Client: The target is a bacterial thioredoxin domain-containing protein: MKVIKINSLWCPACLIMNNLLDKVKDKYALDIIDYDYDEDHEKIKIYNIGKILPVIIFLDNNNKEIKRIIGELKIKELTKILDNLERGF

The starting nanobody, numbered sequentially, is: QVKLQESGGGLVQPGGSLRLSCASSVPLSSLVVMGWYRQAPGKQRELVAGITGNGNTFYADSVKGRFTISRDDAKNTVFLQMNSLTTEDTAVYYCNALRFGPNSEEEYWGQGTQVTVSS

Here is the predicted structure of the unmutated complex.
């Protein structure tokens, strides 16, 4: 499953979500490309990223966005989303 | 490798219109995003417009309402319709694409096409 993750160095919610995604990335076969909100500012403009981080964007096999998570979640919420995405595709 | 070929640049009077095309050597569904950048002499290259696989678009504030980006997946082509042109729009326009690679993003650029707006 293709994932675009937009985060920053000094972002507590980003650290939490990074840890959660690391725990589950092998189970759900997540391929993650990381962007930094500040260093990659030009490249991420197209995704219309607001002020709340992290932003985690799930793509299908045709590179279309199918889900977006903004901010932090608990592991139960994250796995429910991932289970639904796997079932749908 | 992805090859991008721009066309449609040229000389136009202020208030005029041009349509840029960017043909891709691969299906557009294999690309995460395509867009147009421009670079005027002595200035930094800036993102002008972009379009995702979902058809979501981005426009720089300086071109909103005047420029329209669109895609034709059957022709593997992205277009930039430029209306109400001013001398401030004079630049080399570059097509750009991002591909989701197995290890990292892959970025591809066209050779550029000159747009000149002068009275």
């Amino acid at each position: 499953m293709k994932v675009i993750k937009i985060n920053s160095l000094w972002c507590p919610a980003c650290l939490i979500m990074n840890n959660l995604l690391d725990k589950v990335k092998d189970k759900y076969a997540l391929d993650i490309i990381d962007y930094d909100y500040d260093e990659d500012h030009e490249k991420i403009k197209i995704y219309n990223i607001g002020k709340i981080l992290p932003v985690i964007i799930f793509l299908d096999n045709n590179n279309k966005e199918i889900k977006r998570i903004i901010g932090e979640l608990k592991i139960k919420e994250l796995t429910k989303i991932l289970d639904n995405l796997e079932r749908g595709f | 490798q992805v090859k991008l070929q721009e066309s449609g640049g040229g000389l136009v009077q202020p208030g005029g219109s041009l349509r840029l095309s960017c043909a891709s050597s691969v299906p557009l569904s294999s690309l995460v995003v395509m867009g147009w950048y421009r670079q005027a002499p002595g200035k930094q290259r800036e993102l002008v417009a972009g379009i995702t696989g979902n058809g979501n678009t981005f426009y720089a504030d300086s071109v909103k309402g005047r420029f329209t980006i669109s895609r034709d997946d059957a022709k593997n082509t992205v277009f930039l319709q430029m209306n109400s042109l001013t001398t401030e729009d004079t630049a080399v326009y570059y097509c750009n694409a991002l591909r989701f690679g197995p290890n990292s993003e892959e970025e591809y650029w066209g050779q550029g096409t000159q747009v000149t707006v002068s009275s």

Consultant: All structures and binding outcomes here are computed predictions, not measurements.

Client: What about changing the binder's serine 30 to aspartate and leucine 31 to phenylalanine? Both CDR1 residues only graze target Asn63.

Consultant: That variant is less likely to bind, by the model, so the start remains the current lead. Asp30's backbone hydrogen-bonds to target Asn63, while Phe31 stays peripheral. These contacts don't explain the decline.

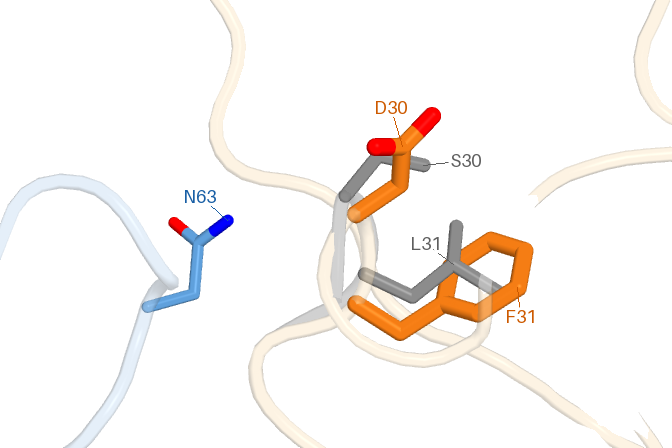
Serine 30 to aspartate and leucine 31 to phenylalanine near target Asn63, with old side chains gray, new ones orange and target residues blue. Each close-up shows one of several predicted models, with close polar atoms joined by dashes; the text follows the consensus of the predictions, so the two can differ.

Client: And leucine 31 to phenylalanine with glutamate 105 to aspartate? In CDR3, Glu105 hydrogen-bonds to target Tyr35 and forms a salt bridge with Lys43.

Consultant: This is superior by the score and becomes the current lead. Asp105 keeps both interactions, and binder Ser30 gains a backbone hydrogen bond to target Asn63. The shorter acid may fit better, but neither mutation is tested alone.

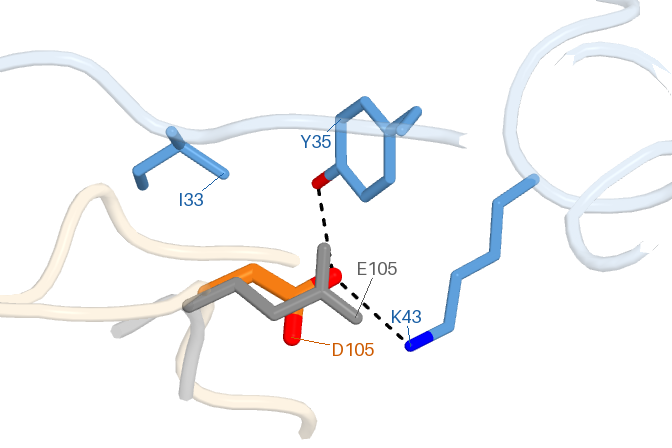
Glutamate 105 to aspartate beside target Tyr35 and Lys43.

Client: How about phenylalanine 58 to glutamate and phenylalanine 100 to leucine? CDR2's Phe58 rests on target Lys45 and Ile46; CDR3's Phe100 covers target strand residues Lys2, Val3, Asp31, Ile33 and Leu59.

Consultant: The score is about level, so neither is kept. Glu58 adds a salt bridge to target Lys45, while Leu100 reaches only Ile4 and Ile33. Gain and loss may cancel.

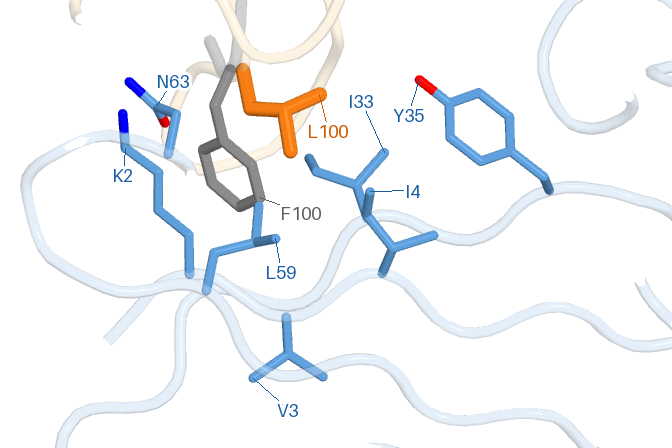
Phenylalanine 100 to leucine near target Ile4, Ile33 and Leu59.

Client: In CDR2, what of threonine 52 to asparagine, glycine 53 to alanine and asparagine 54 to aspartate? Thr52 meets target Ile46, Gly53 brushes Lys64, and Asn54 hydrogen-bonds to Glu65's backbone.

Consultant: Binding is far less likely, by the model, and no reliable pose emerges. Aspartate's side chain cannot donate that hydrogen bond and might repel target Glu65, though any of the three could be responsible.

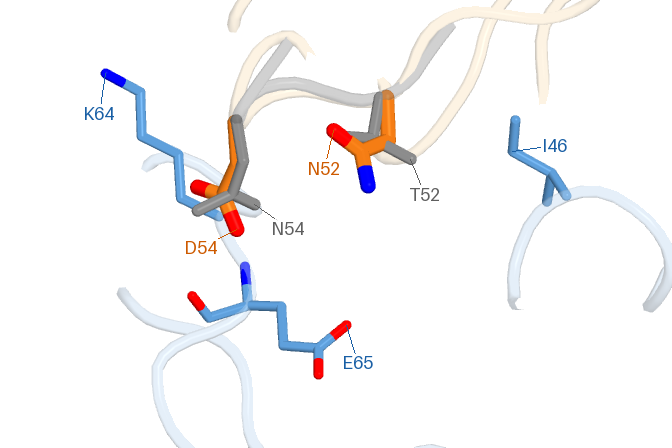
Asparagine 54 to aspartate and threonine 52 to asparagine, overlaid on the earlier pose near target Ile46, Lys64 and Glu65.

Client: Valine 33 to alanine with aspartate 105 to asparagine? CDR1's Val33 touches target Ile46, and Asp105 holds target Tyr35 and Lys43.

Consultant: That is far inferior by the score. Ala33 scarcely reaches the target, and Asn105 lies against target Ile33, without the hydrogen bond or salt bridge. Losing the charge is a plausible cause.

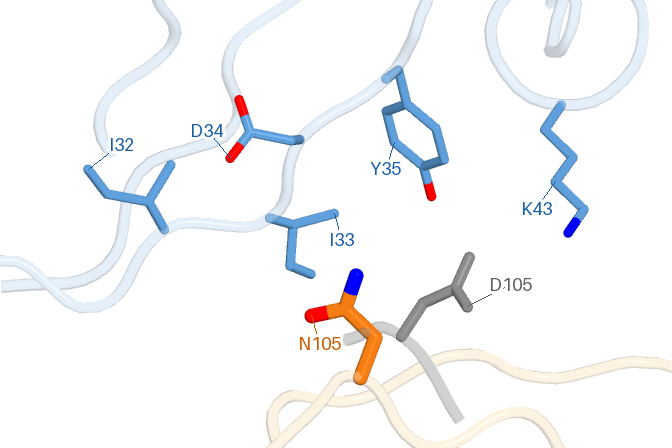
Aspartate 105 to asparagine near target Ile33, Tyr35 and Lys43.

Client: Consider threonine 52 to isoleucine, against target Ile46, with phenylalanine 100 to tyrosine, on the target's strands.

Consultant: The model finds this far less likely to bind and cannot place it confidently. Extra bulk at 52 or a hydroxyl on a largely nonpolar patch might interfere.

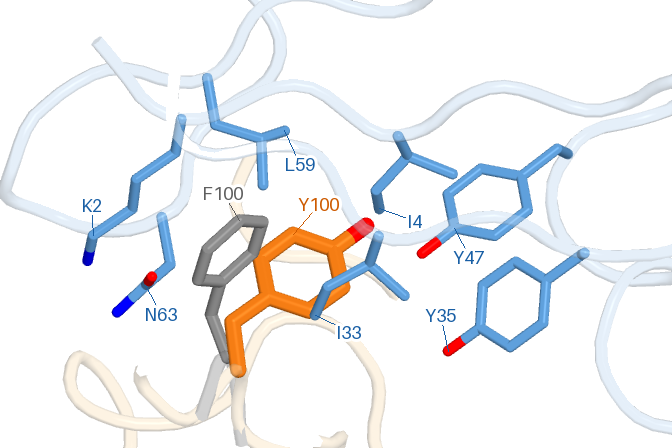
Phenylalanine 100 to tyrosine, overlaid on the earlier pose near target Ile4, Ile33 and Leu59.

Client: What about serine 29 to alanine, phenylalanine 31 to tyrosine and isoleucine 51 to lysine? Ser29's backbone bonds to target Asn63, which Phe31 skims; Ile51 hardly meets target Ile46.

Consultant: By the score, it is far inferior. Those contacts persist, but binder Asn54 loses target Glu65, and framework Leu47 loses target Lys45. Position 51 usually faces a nanobody's core, so lysine may distort CDR2.

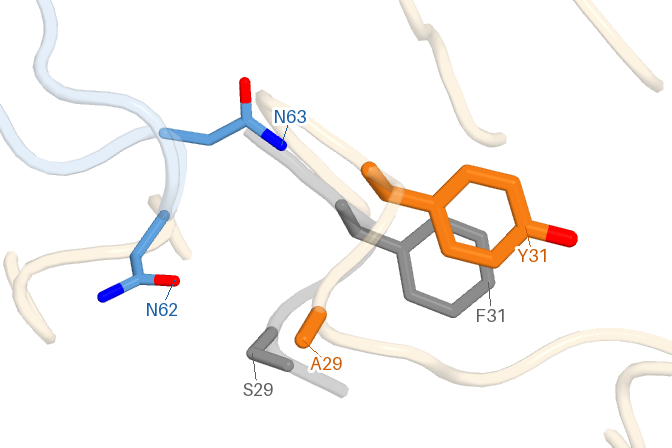
Serine 29 to alanine and phenylalanine 31 to tyrosine beside target Asn62 and Asn63.

Client: And phenylalanine 31 to methionine with leucine 98 to phenylalanine in CDR3? The originals lightly touch target Asn63 and Tyr35, respectively.

Consultant: This variant is far less likely to bind, by the model. With no dependable pose, contacts cannot explain why.

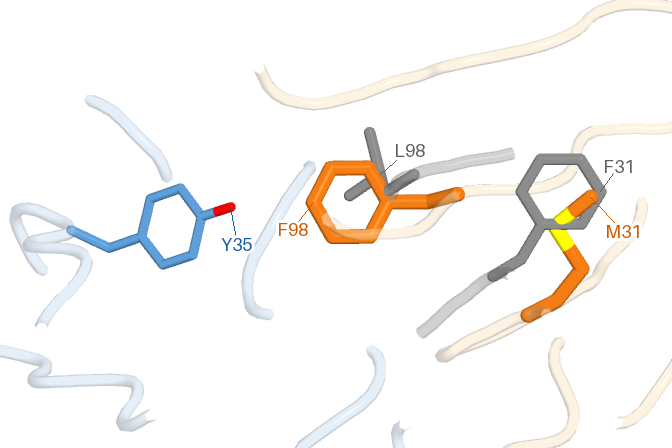
Leucine 98 to phenylalanine and phenylalanine 31 to methionine, with target Tyr35.

Client: Proline 102 to arginine and asparagine 103 to glycine? Neither CDR3 residue has a lasting target contact.

Consultant: The pair is superior by the score and joins the current lead. Arg102 finds no steady partner, Gly103 grazes target Ile32 and Ile33, and binder Glu107 loses its salt bridge to target Lys43. Contacts don't account for the gain; perhaps the loop turns more easily.

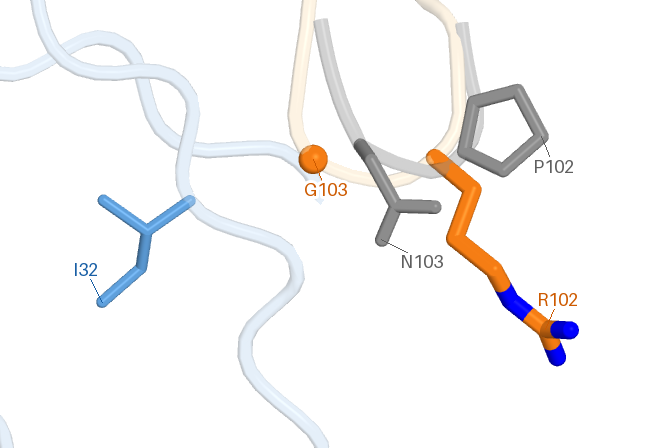
Asparagine 103 to glycine and proline 102 to arginine near target Ile32.

Client: What of valine 32 to phenylalanine, glycine 53 to alanine and phenylalanine 58 to alanine? CDR1's Val32 contacts target Leu59 and Asn63, Gly53 skims Lys64, and Phe58 meets Lys45 and Ile46.

Consultant: The model rates this more likely to bind, and all three carry forward. Phe32 additionally reaches target Ile4 and Ile33, Ala53 nestles against Asn63 and Lys64, and Ala58 keeps the same partners. Binder Glu107's salt bridge returns. Fuller coverage of the hydrophobic strands may help, though no mutation is isolated.

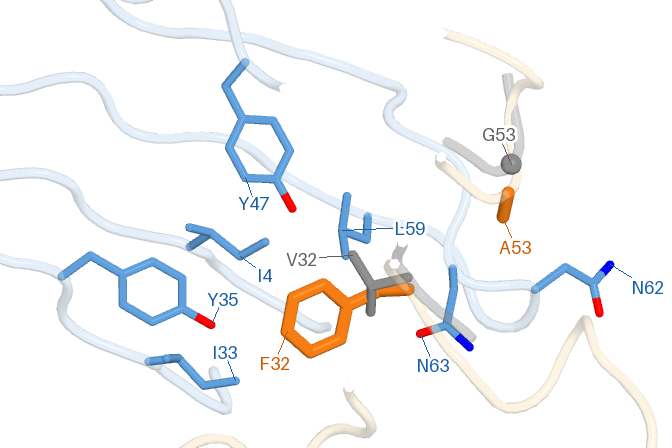
Valine 32 to phenylalanine and glycine 53 to alanine near target Ile4, Ile33, Leu59 and Asn63.

Client: Alanine 53 to glutamine, at target Asn63 and Lys64, plus aspartate 105 to glutamate, at target Tyr35 and Lys43?

Consultant: Binding is about equally likely, by the model, so the current lead stands. Both positions keep those partners, suggesting that 53 has room and either acid serves at 105.

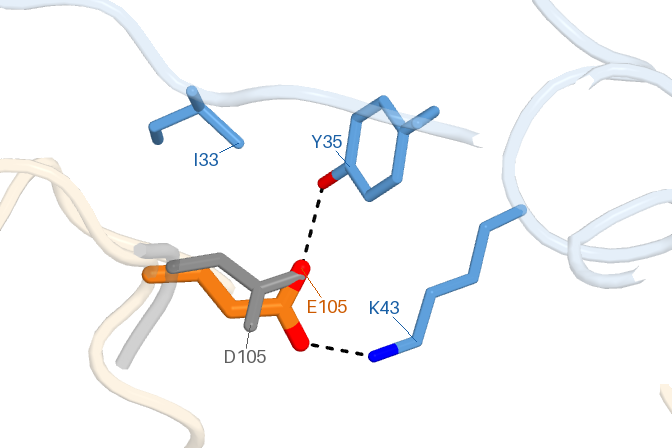
Aspartate 105 to glutamate beside target Tyr35 and Lys43.

Client: How about serine 30 to asparagine and phenylalanine 100 to isoleucine? Ser30's backbone bonds to target Asn63, and Phe100's patch now includes target Ile4.

Consultant: That is inferior by the score. The backbone bond survives, but Ile100 misses target Val3 and Asp31. A branched chain probably covers these strands less well than a ring.

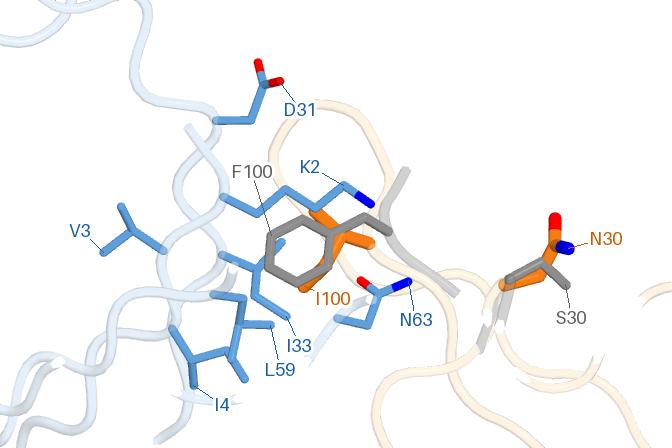
Phenylalanine 100 to isoleucine and serine 30 to asparagine near target Val3, Asp31 and Asn63.

Client: And threonine 57 to methionine with phenylalanine 100 to glutamate? CDR2's Thr57 just brushes target Ile46, while Phe100 spans the strands.

Consultant: Modelled binding becomes far less likely, with no trustworthy pose. An acid probably sits poorly among hydrophobic residues and beside target Asp31, although Met57 may contribute.

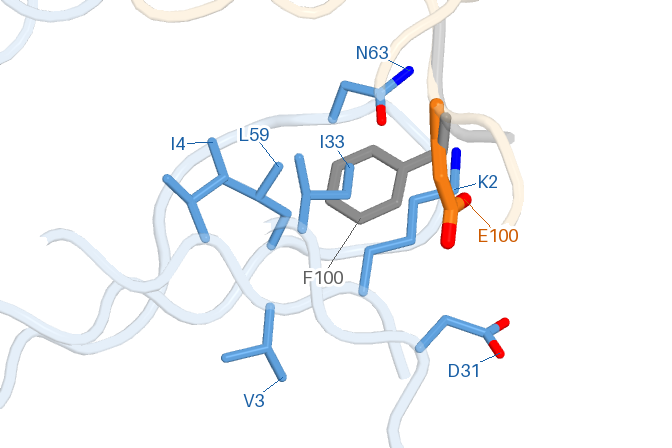
Phenylalanine 100 to glutamate near target Ile4, Asp31 and Ile33.

Client: Take phenylalanine 100 to tyrosine, on that patch, with aspartate 105 to isoleucine, at target Tyr35 and Lys43.

Consultant: It comes out far inferior by the score. Tyr100 keeps much of the packing and hydrogen-bonds to target Val3's backbone. Ile105 lies against target Ile33 and Tyr35 but loses both polar interactions, which may be the larger cost.

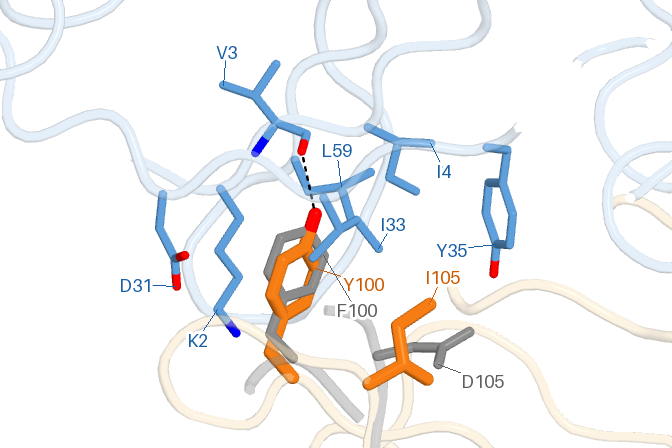
Phenylalanine 100 to tyrosine and aspartate 105 to isoleucine near target Val3, Ile33 and Tyr35.

Client: Phenylalanine 100 to asparagine, again on the strands, with glycine 103 to glutamate, which starts out grazing target Ile32?

Consultant: By the model, this is far less likely to bind. Asn100 retains only target Lys2 and Ile33, and Glu103 remains marginal. Lost hydrophobic coverage is the likely reason.

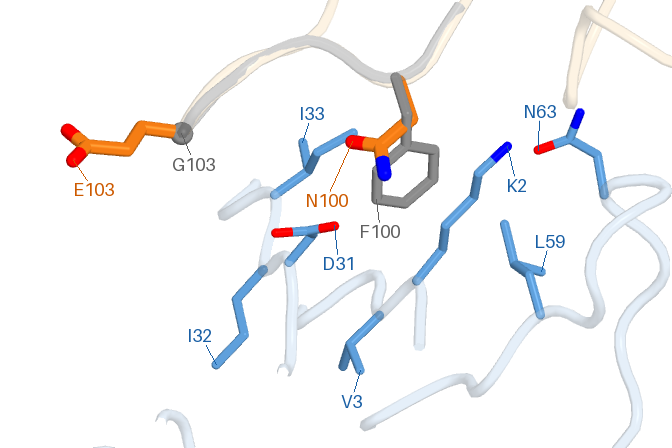
Phenylalanine 100 to asparagine and glycine 103 to glutamate near target Lys2, Ile32 and Ile33.

Client: What about alanine 53 to asparagine and tyrosine 59 to phenylalanine? Ala53 meets target Asn63 and Lys64; Tyr59 hardly reaches target Lys45.

Consultant: The score is essentially unchanged, and neither is adopted. Asn53 adds a hydrogen bond to target Asn62's backbone, perhaps merely replacing one with water, while Phe59 stays peripheral.

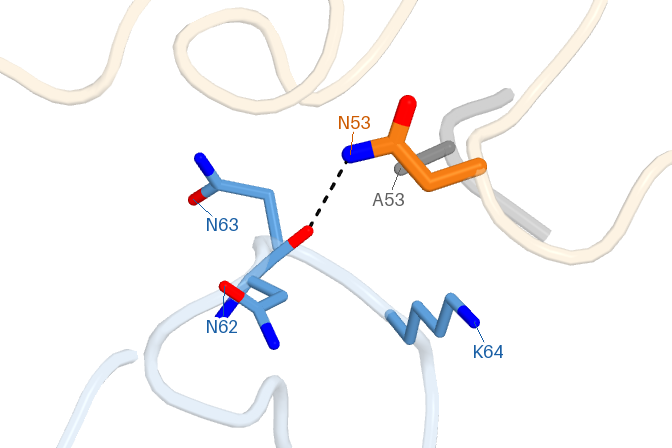
Alanine 53 to asparagine beside target Asn62, Asn63 and Lys64.

Client: And glycine 50 to alanine with threonine 52 to arginine? Gly50 skims target Ile46, and Thr52 rests against it.

Consultant: This variant is far inferior by the score, and its placement is uncertain. Larger side chains may crowd the target helix at Ile46.

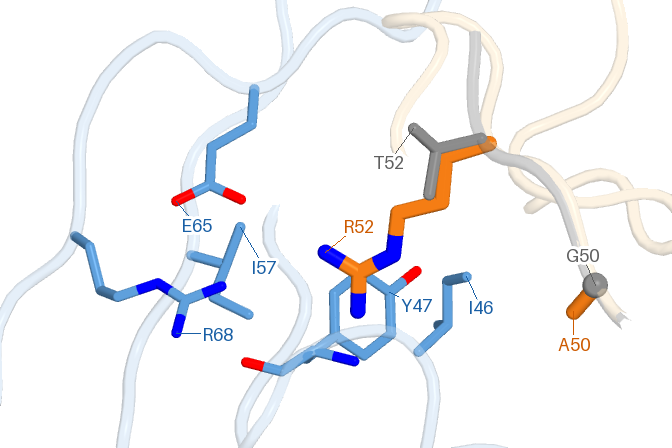
Threonine 52 to arginine and glycine 50 to alanine, overlaid on the earlier pose near target Ile46, Tyr47 and Glu65.

Client: Which design is best overall?

Consultant: The current lead, carrying Phe31, Phe32, Ala53, Ala58, Arg102, Gly103 and Asp105. Its interface is confidently predicted, and the model finds it far more likely to bind than the start: QVKLQESGGGLVQPGGSLRLSCASSVPLSSFFVMGWYRQAPGKQRELVAGITANGNTAYADSVKGRFTISRDDAKNTVFLQMNSLTTEDTAVYYCNALRFGRGSDEEYWGQGTQVTVSS

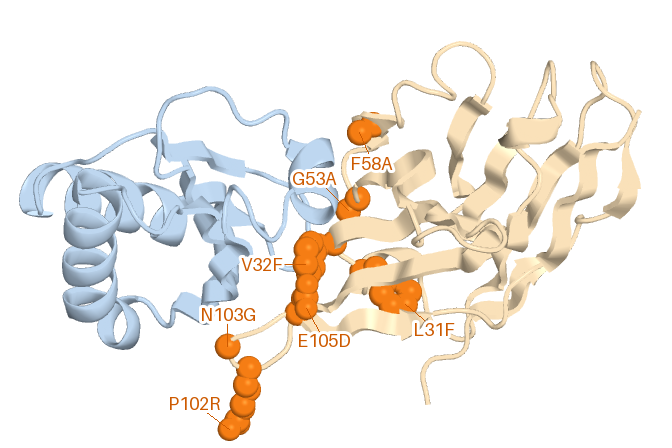
The final complex, with the target pale blue, the binder pale orange and mutated side chains as orange spheres.

Client: What does this target want from a binder?

Consultant: The predictions favor phenylalanines at binder positions 32 and 100, covering the target's strands around Ile4, Ile33 and Leu59. They favor an acid at 105 for target Tyr35 and Lys43, supported by binder Glu107. In CDR2, they favor compact Thr52 against target Ile46 and Asn54 bonding to target Glu65's backbone. Binder positions 29 and 30 hold target Asn63 through their backbones, while 53 and 58 appear tolerant.

They argue against smaller or polar residues at 100, a neutral 105, a charge at 51 and extra bulk around 50 and 52. Since the mutations come in groups, each of these preferences is an inference.